Substitutions in a minibinder against a Bacillales 8-oxo-dGTP diphosphatase

The target, 8-oxo-dGTP diphosphatase: MQRVTNCVLVKDGHVLLLKKPRRGWWVAPGGKMEQGESIREACVREYREETGVYLKKPQLKGVFTFVMKRGEEVVSEWMMFTFFAEHFDGENVLQCEEGELAWHPIEQIPTLPMAPGDYHIIDYVIKGTGIMYGTFTYTEEFELLSYRLDPS

The starting binder, 90 residues long: QTFDEFIERLEALIEAVEGKLNPEDARKIAATRRELAAVAAEGGESRGRQRKLKRIAHKALPILEPHASEDEKSALYRLLYGMFGARAFA

The predicted pose of the binder on its target:
């Protein structure tokens, strides 16, 4: 099962997001965990590669399973480990090969185009305490079919 | 190898859809095809080659996808998700 990490980085009431070119969706930067890494190591490495920023003390805030279906068939399944950070070294780039980077006011996040499940994840990661667990089921076109959260 | 299969499928998709593209998209795809041919000739699975393939896919797929069948898209994206991560092309 593939494992991916991402991080919600907040500075001065703003979150750093990456606009992906395919759908124009904003995401928390991150990527695929490599062999032999811890999830925290993968998070810090991927974030640096995409943004140029060195995260300080990222905290795990979410553990999610994602299921991708074609009709009734499960065609892909992966885990995502979502971190939260408020401290970092360096300055972010404005663009990377993955897309455009920008700081967004937290209150503007509900208006940004995103994968439907990401609104729930980012909201909890910023506002909640502890770790959220969940399962999100999507079509291959990333239409949300169902989800379950704990706590809900 | 996974990279070689992706390259073959992407080349096949380009060939299948290039005649359906408007002139601007056809020009962009012609440039991208040349980049893909260069990466195909390199061989191997270095991080440099991986980064080039990811960049090529990001440029090509928005143009090609509207013309691809559901089966073609599914096969191609399964390889992409395996190589680059499930969220890389969300």
């Amino acid at each position: 099962m593939q494992r991916v990490t991402n991080c919600v980085l907040v500075k001065d009431g703003h979150v750093l997001l990456l606009k992906k070119p395919r759908r124009g969706w904003w995401v928390a930067p991150g990527g695929k965990m490599e062999q032999g890494e811890s999830i925290r190591e993968a998070c810090v490495r991927e974030y640096r590669e995409e943004t140029g920023v060195y995260l300080k003390k990222p905290q795990l805030k979410g553990v999610f399973t994602f299921v991708m279906k074609r009709g009734e068939e499960v065609v892909s399944e992966w885990m995502m480990f979502t971190f939260f950070a408020e401290h970092f070294d360096g300055e972010n780039v404005l663009q990377c090969e993955e897309g455009e980077l920008a700081w967004h006011p937290i209150e503007q996040i509900p208006t940004l185009p995103m994968a439907p499940g990401d609104y729930h994840i980012i909201d909890y990661v910023i506002k909640g305490t502890g770790i959220m667990y969940g399962t999100f089921t999507y079509t291959e076109e990333f239409e949300l079919l169902s989800y379950r959260l704990d706590p809900s | 190898q996974t990279f070689d299969e992706f390259i073959e499928r992407l080349e096949a998709l380009i060939e299948a859809v290039e005649g359906k593209l408007n002139p601007e998209d056809a020009r962009k795809i012609a440039a991208t095809r040349r980049e893909l041919a260069a990466v195909a000739a390199e061989g191997g699975e270095s991080r440099g080659r991986q980064r080039k393939l990811k960049r090529i896919a990001h440029k090509a797929l928005p143009i090609l996808e509207p013309h691809a069948s559901e089966d073609e898209k599914s096969a191609l994206y399964r390889l992409l998700y395996g190589m680059f991560g499930a969220r890389a092309f969300a």

The site mixes charged and nonpolar surfaces. The binder's third helix faces target Glu34, Glu49, Glu97, Glu98 and Arg22. Its fourth helix runs past target Met68, Arg70, Val75 and Glu140, and its C-terminal loop lies against target Lys20, Trp78, Asp118 and Phe142.

All structures and changes in binding described here are computed, and none is measured. Each mutant is made from, and compared with, the incumbent, meaning the best design so far.

The first mutant changes alanine 86 to serine in the binder's C-terminal loop. The alanine rests on target Trp78 and hydrogen-bonds through its backbone to target Gln2. The substitution is predicted to be neutral. Serine keeps those contacts and adds a side-chain hydrogen bond to Gln2, which may do little more than replace a bond to water.

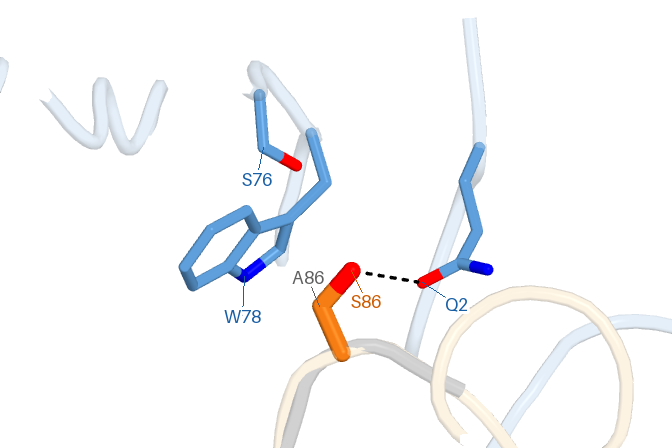
Alanine 86 to serine, with the old side chain in gray, the new one in orange, and target Gln2, Ser76 and Trp78 in blue. Only one of the repeated predictions is pictured each time, with dashes for its possible hydrogen bonds; some don't hold up in repeat predictions, and the text doesn't count them.

On the fourth helix, glutamate 70 to glutamine removes a negative charge that sits close to target Glu141. Predicted binding is about the same. The glutamine only grazes target Glu140 and Glu141, which suggests that this position is peripheral and the original repulsion costs little.

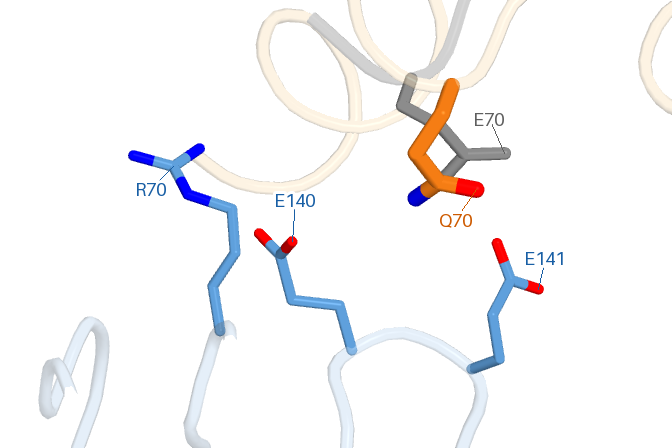
Glutamate 70 to glutamine, beside target Arg70, Glu140 and Glu141.

Binder Arg78, on the same helix, leans on target Val75 and holds its positive charge near that of target Arg70. Changing arginine 78 to tyrosine leaves the design about as likely to bind, by the model. The tyrosine makes only glancing contact with Val75, so lost packing may offset any relief from repulsion.

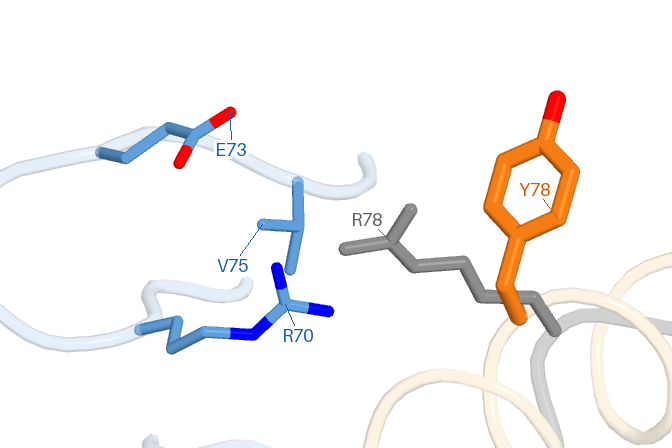
Arginine 78 to tyrosine, with target Arg70, Glu73 and Val75.

Alanine 86 to proline returns to the loop residue that touches target Trp78 and bonds to target Gln2. By the score, this mutant is level with the incumbent. Proline still lies against Trp78, but the backbone bond to Gln2 disappears, as does the contact of binder Ala90 with target Phe142. Taken with the serine result, this suggests that bonding from position 86 to Gln2 matters little.

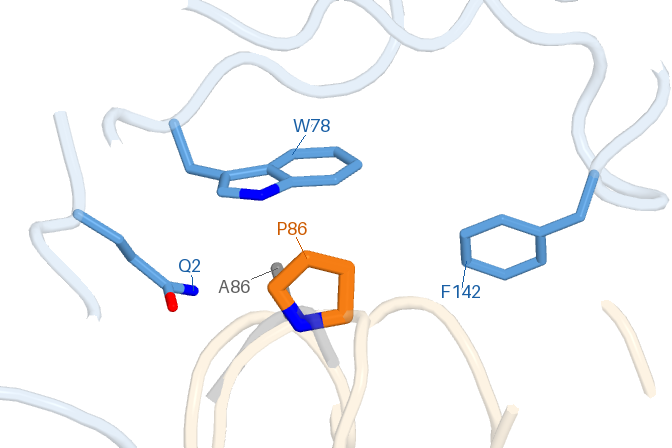
Alanine 86 to proline, with target Gln2, Trp78 and Phe142.

Arginine 78 to valine puts a short, branched side chain in place of the long cation next to target Val75 and Arg70. The substitution is predicted neither to stabilize nor to destabilize the complex. Valine makes no lasting contact with the target. As with tyrosine, removing the charge is apparently not enough to help.

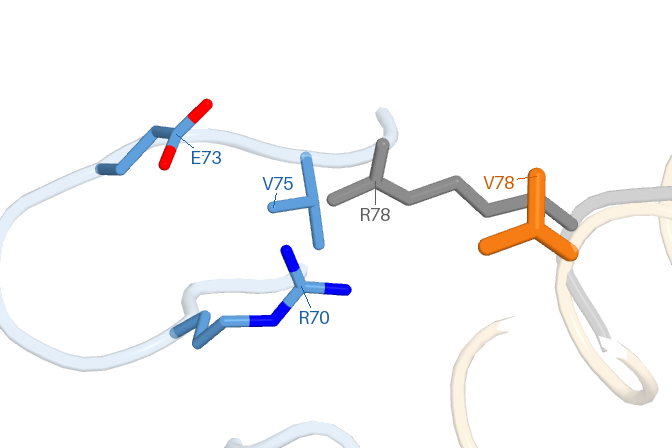
Arginine 78 to valine, near target Arg70, Glu73 and Val75.

In the third helix, arginine 55 to serine shortens a side chain that only brushes target Glu97. The predicted effect is neutral. Serine is likewise at the fringe of Glu97, so there is probably little interaction to lose in this design.

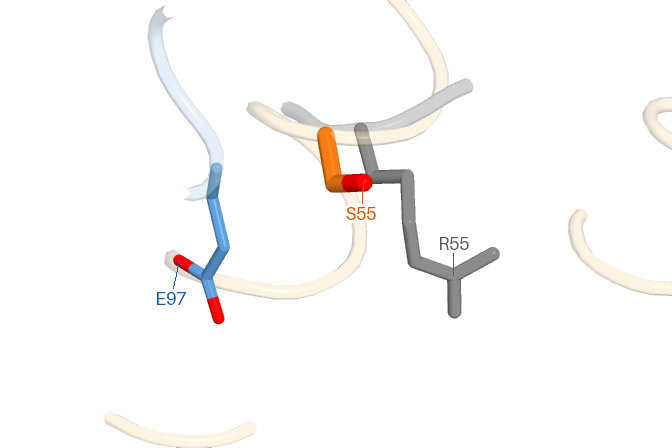
Arginine 55 to serine, with target Glu97.

The neighbouring binder residue, Lys54, lies along target Glu98 and forms a salt bridge with it. With lysine 54 to aspartate, predicted binding is weaker. The mutant cannot be placed reliably on the target, so its contacts are unknown. The likely cause is that a salt bridge gives way to a negative charge facing an acidic loop.

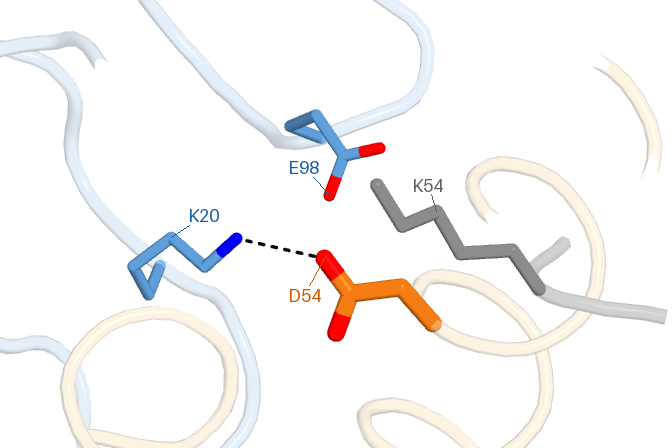
Lysine 54 to aspartate, with target Lys20 and Glu98.

Methionine 83 to glutamate alters a fourth-helix residue that has only slight contact with target Lys32. The substitution is predicted to be strongly deleterious, and no dependable bound arrangement emerges. So faint an original contact does not explain the loss. Methionine may support the binder's own packing where the helix meets the loop, a job poorly suited to a charged side chain.

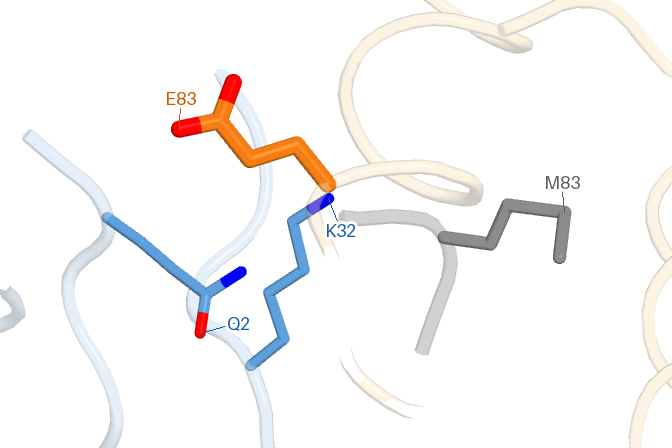
Methionine 83 to glutamate, with the mutant laid onto the earlier design's pose beside target Gln2 and Lys32.

Histidine 58 to phenylalanine exchanges the third-helix ring that sits against target Pro21 for a larger, nonpolar one. Predicted binding is essentially unchanged, and the starting design remains the incumbent. Phenylalanine touches target Glu98 as well as Pro21, but a nonpolar ring probably gains little from an acidic neighbour.

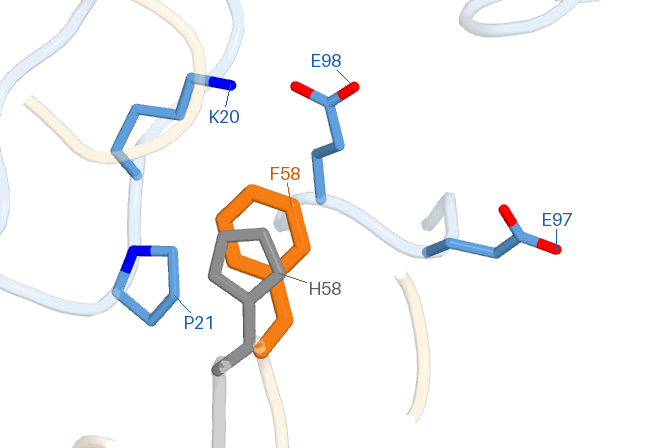
Histidine 58 to phenylalanine, among target Lys20, Pro21, Glu97 and Glu98.

Arginine 78 to glutamine places a neutral amide where the arginine meets target Val75 and approaches target Arg70. The mutant is far superior by the score and becomes the incumbent. Glutamine retains the packing against Val75 and hydrogen-bonds to target Ser76 and Glu140. Tyrosine and valine also remove the charge without benefit, so the gain probably comes from an amide with the reach to make these bonds. Binder Tyr81 also gains a bond to target Arg22, but that appears in some neutral mutants too.

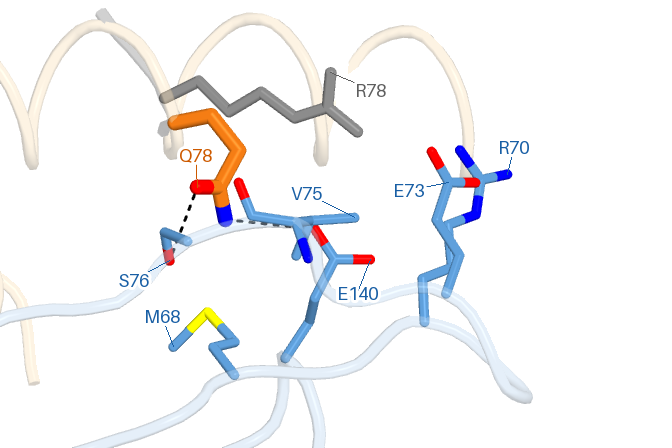
Arginine 78 to glutamine, with target Met68, Arg70, Glu73, Val75, Ser76 and Glu140.

With Gln78 now in the binder, lysine 54 to aspartate is tried again. The lysine still rests against target Glu98 and pairs with its charge. This mutant is much less likely to bind, by the model, and has no well-defined position on the target. The new bonds on the fourth helix apparently cannot make up for a charge reversal on the third.

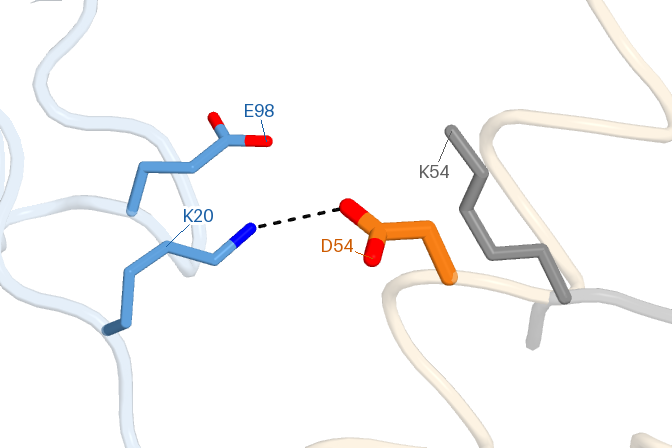
Lysine 54 to aspartate in the Gln78 binder, with target Lys20 and Glu98.

Glycine 85 to serine adds a side chain to a loop residue that just skims target Gln2 and Lys32. The substitution is predicted to destabilize the complex greatly. No trustworthy structure is available to show why. Glycine fits tight spaces and adopts backbone angles that are difficult for other residues, and the loop may depend on either property.

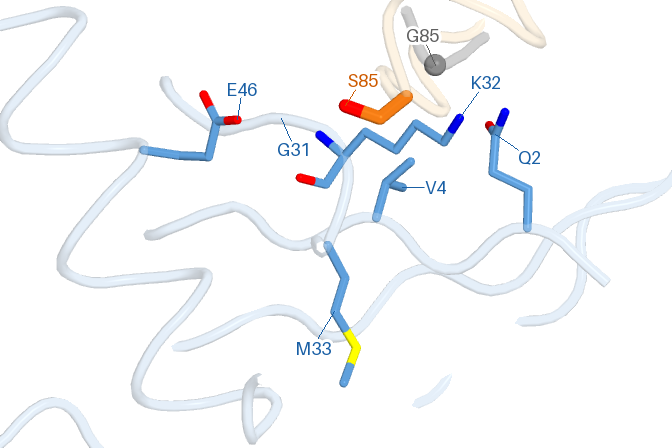
Glycine 85 to serine, with the mutant laid onto the earlier design's pose among target Gln2, Val4, Gly31, Lys32, Met33 and Glu46.

Alanine 90 to aspartate changes the binder's C-terminal residue, which in the incumbent touches target Phe142 and bonds through its backbone to target Arg23. The mutant is inferior by the score. Aspartate forms a salt bridge with Arg23, lies against target Lys20 and makes backbone-to-backbone bonds with target Arg22 and Arg23, but it leaves Phe142. Elsewhere, the salt bridges from binder Arg51 to target Glu97 and from binder Asp71 to target Arg70 are lost, along with the packing of binder Gln78 on target Val75. These losses seem to outweigh the new contacts.

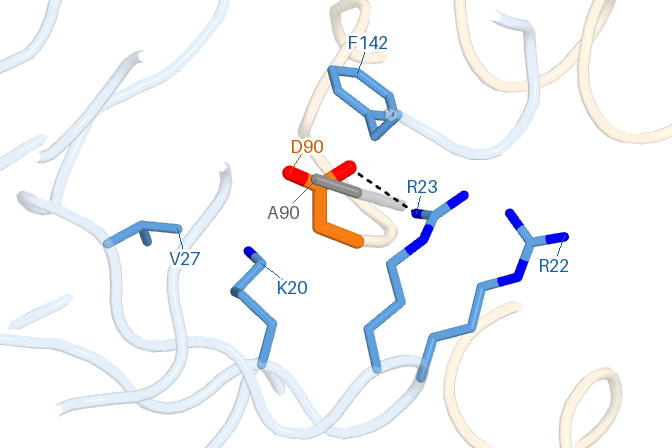
Alanine 90 to aspartate, with target Lys20, Arg22, Arg23, Val27 and Phe142.

Alanine 90 to leucine puts a larger nonpolar side chain at the same spot beside target Phe142 and Arg23. Predicted binding is stronger, and this mutant takes over as the incumbent. Leucine preserves the alanine's contacts and also reaches target Trp25. The contrast with aspartate suggests that covering this aromatic patch is worth more than pairing with the nearby positive charges.

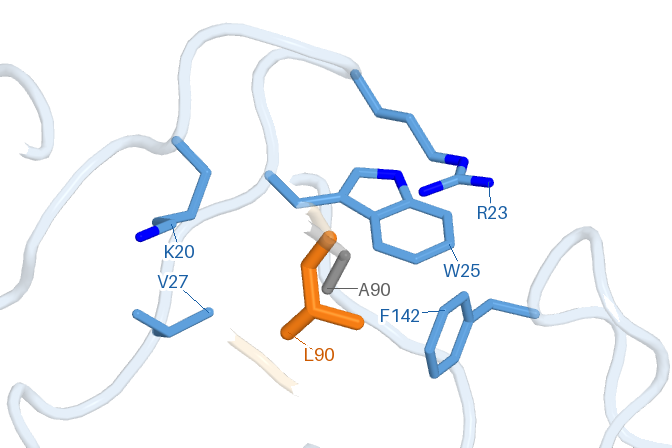
Alanine 90 to leucine, with target Lys20, Arg23, Trp25, Val27 and Phe142.

At the other end of the binder, glutamine 1 to methionine replaces a residue with no persistent target contact. The substitution is predicted to be beneficial and is carried forward with Gln78 and Leu90. Methionine does not engage the target either, so the contacts offer no explanation for the gain.

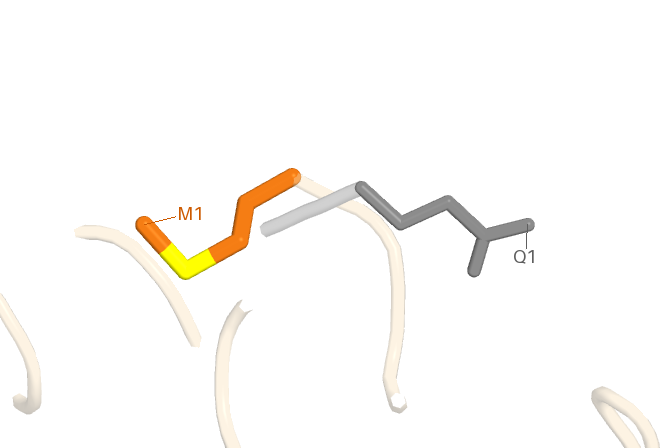
Glutamine 1 to methionine, with the old binder laid onto the new pose and no target residue close enough to draw.

Tyrosine 77 to arginine replaces a fourth-helix ring that, in this incumbent, lies against target Glu140 and Glu141. Predicted binding is much weaker. Arginine makes a salt bridge with Glu141 but brings its charge close to target Arg22. Binder Tyr81 loses its bond to the backbone of Glu140 and its packing against target Phe142, while a backbone bond to target Gln2 shifts from binder Gly82 to Ala86. The change appears to unsettle the neighbouring turn of the helix.

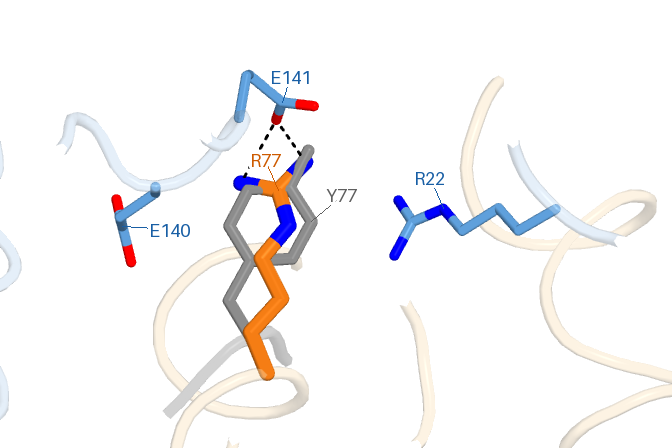
Tyrosine 77 to arginine, with target Arg22, Glu140 and Glu141.

Tyrosine 77 to histidine substitutes a smaller ring for the one resting on target Glu140 and Glu141. By the score, the mutant is far inferior. Histidine hydrogen-bonds to target Arg22 but gives up the tyrosine's packing. Binder Gln78 loses its bond to target Ser76, and binder Tyr81 again loses its bond to the Glu140 backbone. Since histidine is mostly uncharged, repulsion alone is unlikely to explain the results at this position. More probably, tyrosine seats the helix so that its neighbours can bond.

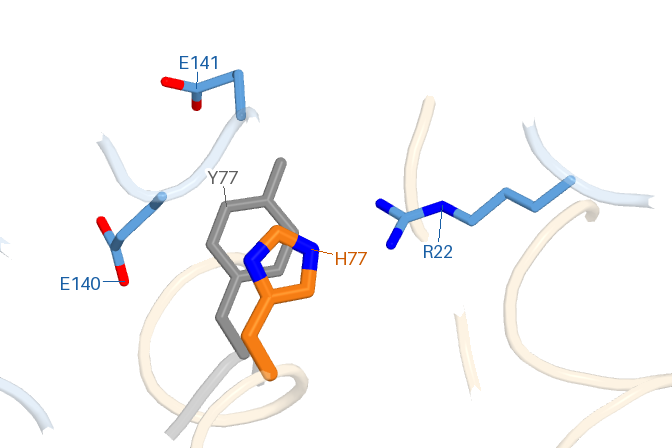
Tyrosine 77 to histidine, with target Arg22, Glu140 and Glu141.

The best design overall combines arginine 78 to glutamine, alanine 90 to leucine and glutamine 1 to methionine. Its predicted binding is much stronger than that of the start, and its interface is modelled with confidence.

Its sequence: MTFDEFIERLEALIEAVEGKLNPEDARKIAATRRELAAVAAEGGESRGRQRKLKRIAHKALPILEPHASEDEKSALYQLLYGMFGARAFL

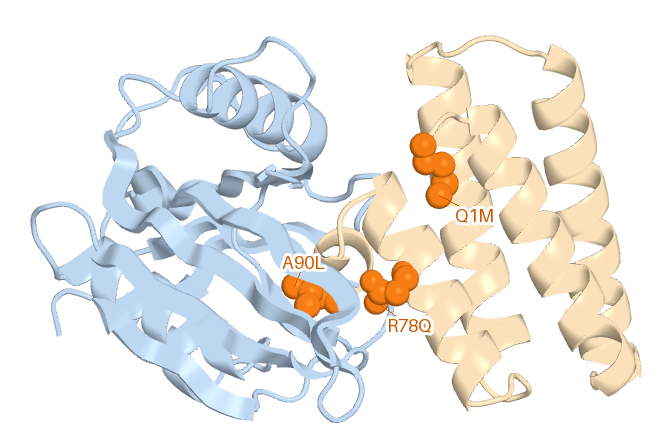
The whole final complex, with the target in pale blue, the binder in pale orange and the side chains that differ from the start as orange spheres.

Against this target, the predictions favor a fourth helix that combines close packing with well-placed hydrogen bonds. That means tyrosine at binder position 77 against target Glu140 and Glu141, and glutamine at 78 reaching target Ser76 and Glu140. They also favor a positive side chain at 54, opposite target Glu98, and a sizeable nonpolar one at 90, against target Trp25 and Phe142. Methionine at position 1 is preferred for reasons the interface does not reveal.

Other contacts in the final model are untested by substitution. Binder Tyr81 rests on target Met68 and Phe142, and the backbone of binder Ala88 and Phe89 bonds to target Lys20, Arg22 and Arg23. Salt bridges link binder Arg47 to target Glu34 and Glu49, binder Glu65 to target Arg22, binder Asp71 to target Arg70, and binder Arg87 to target Asp118.

Binder positions 55, 58, 70 and 86 tolerate the substitutions tried in the starting design. The predictions argue against acidic residues at 54, 83 and 90, against replacing Gly85 with even a small residue such as serine, and against trading the packing at 77 or 90 for a salt bridge that comes at the expense of other contacts.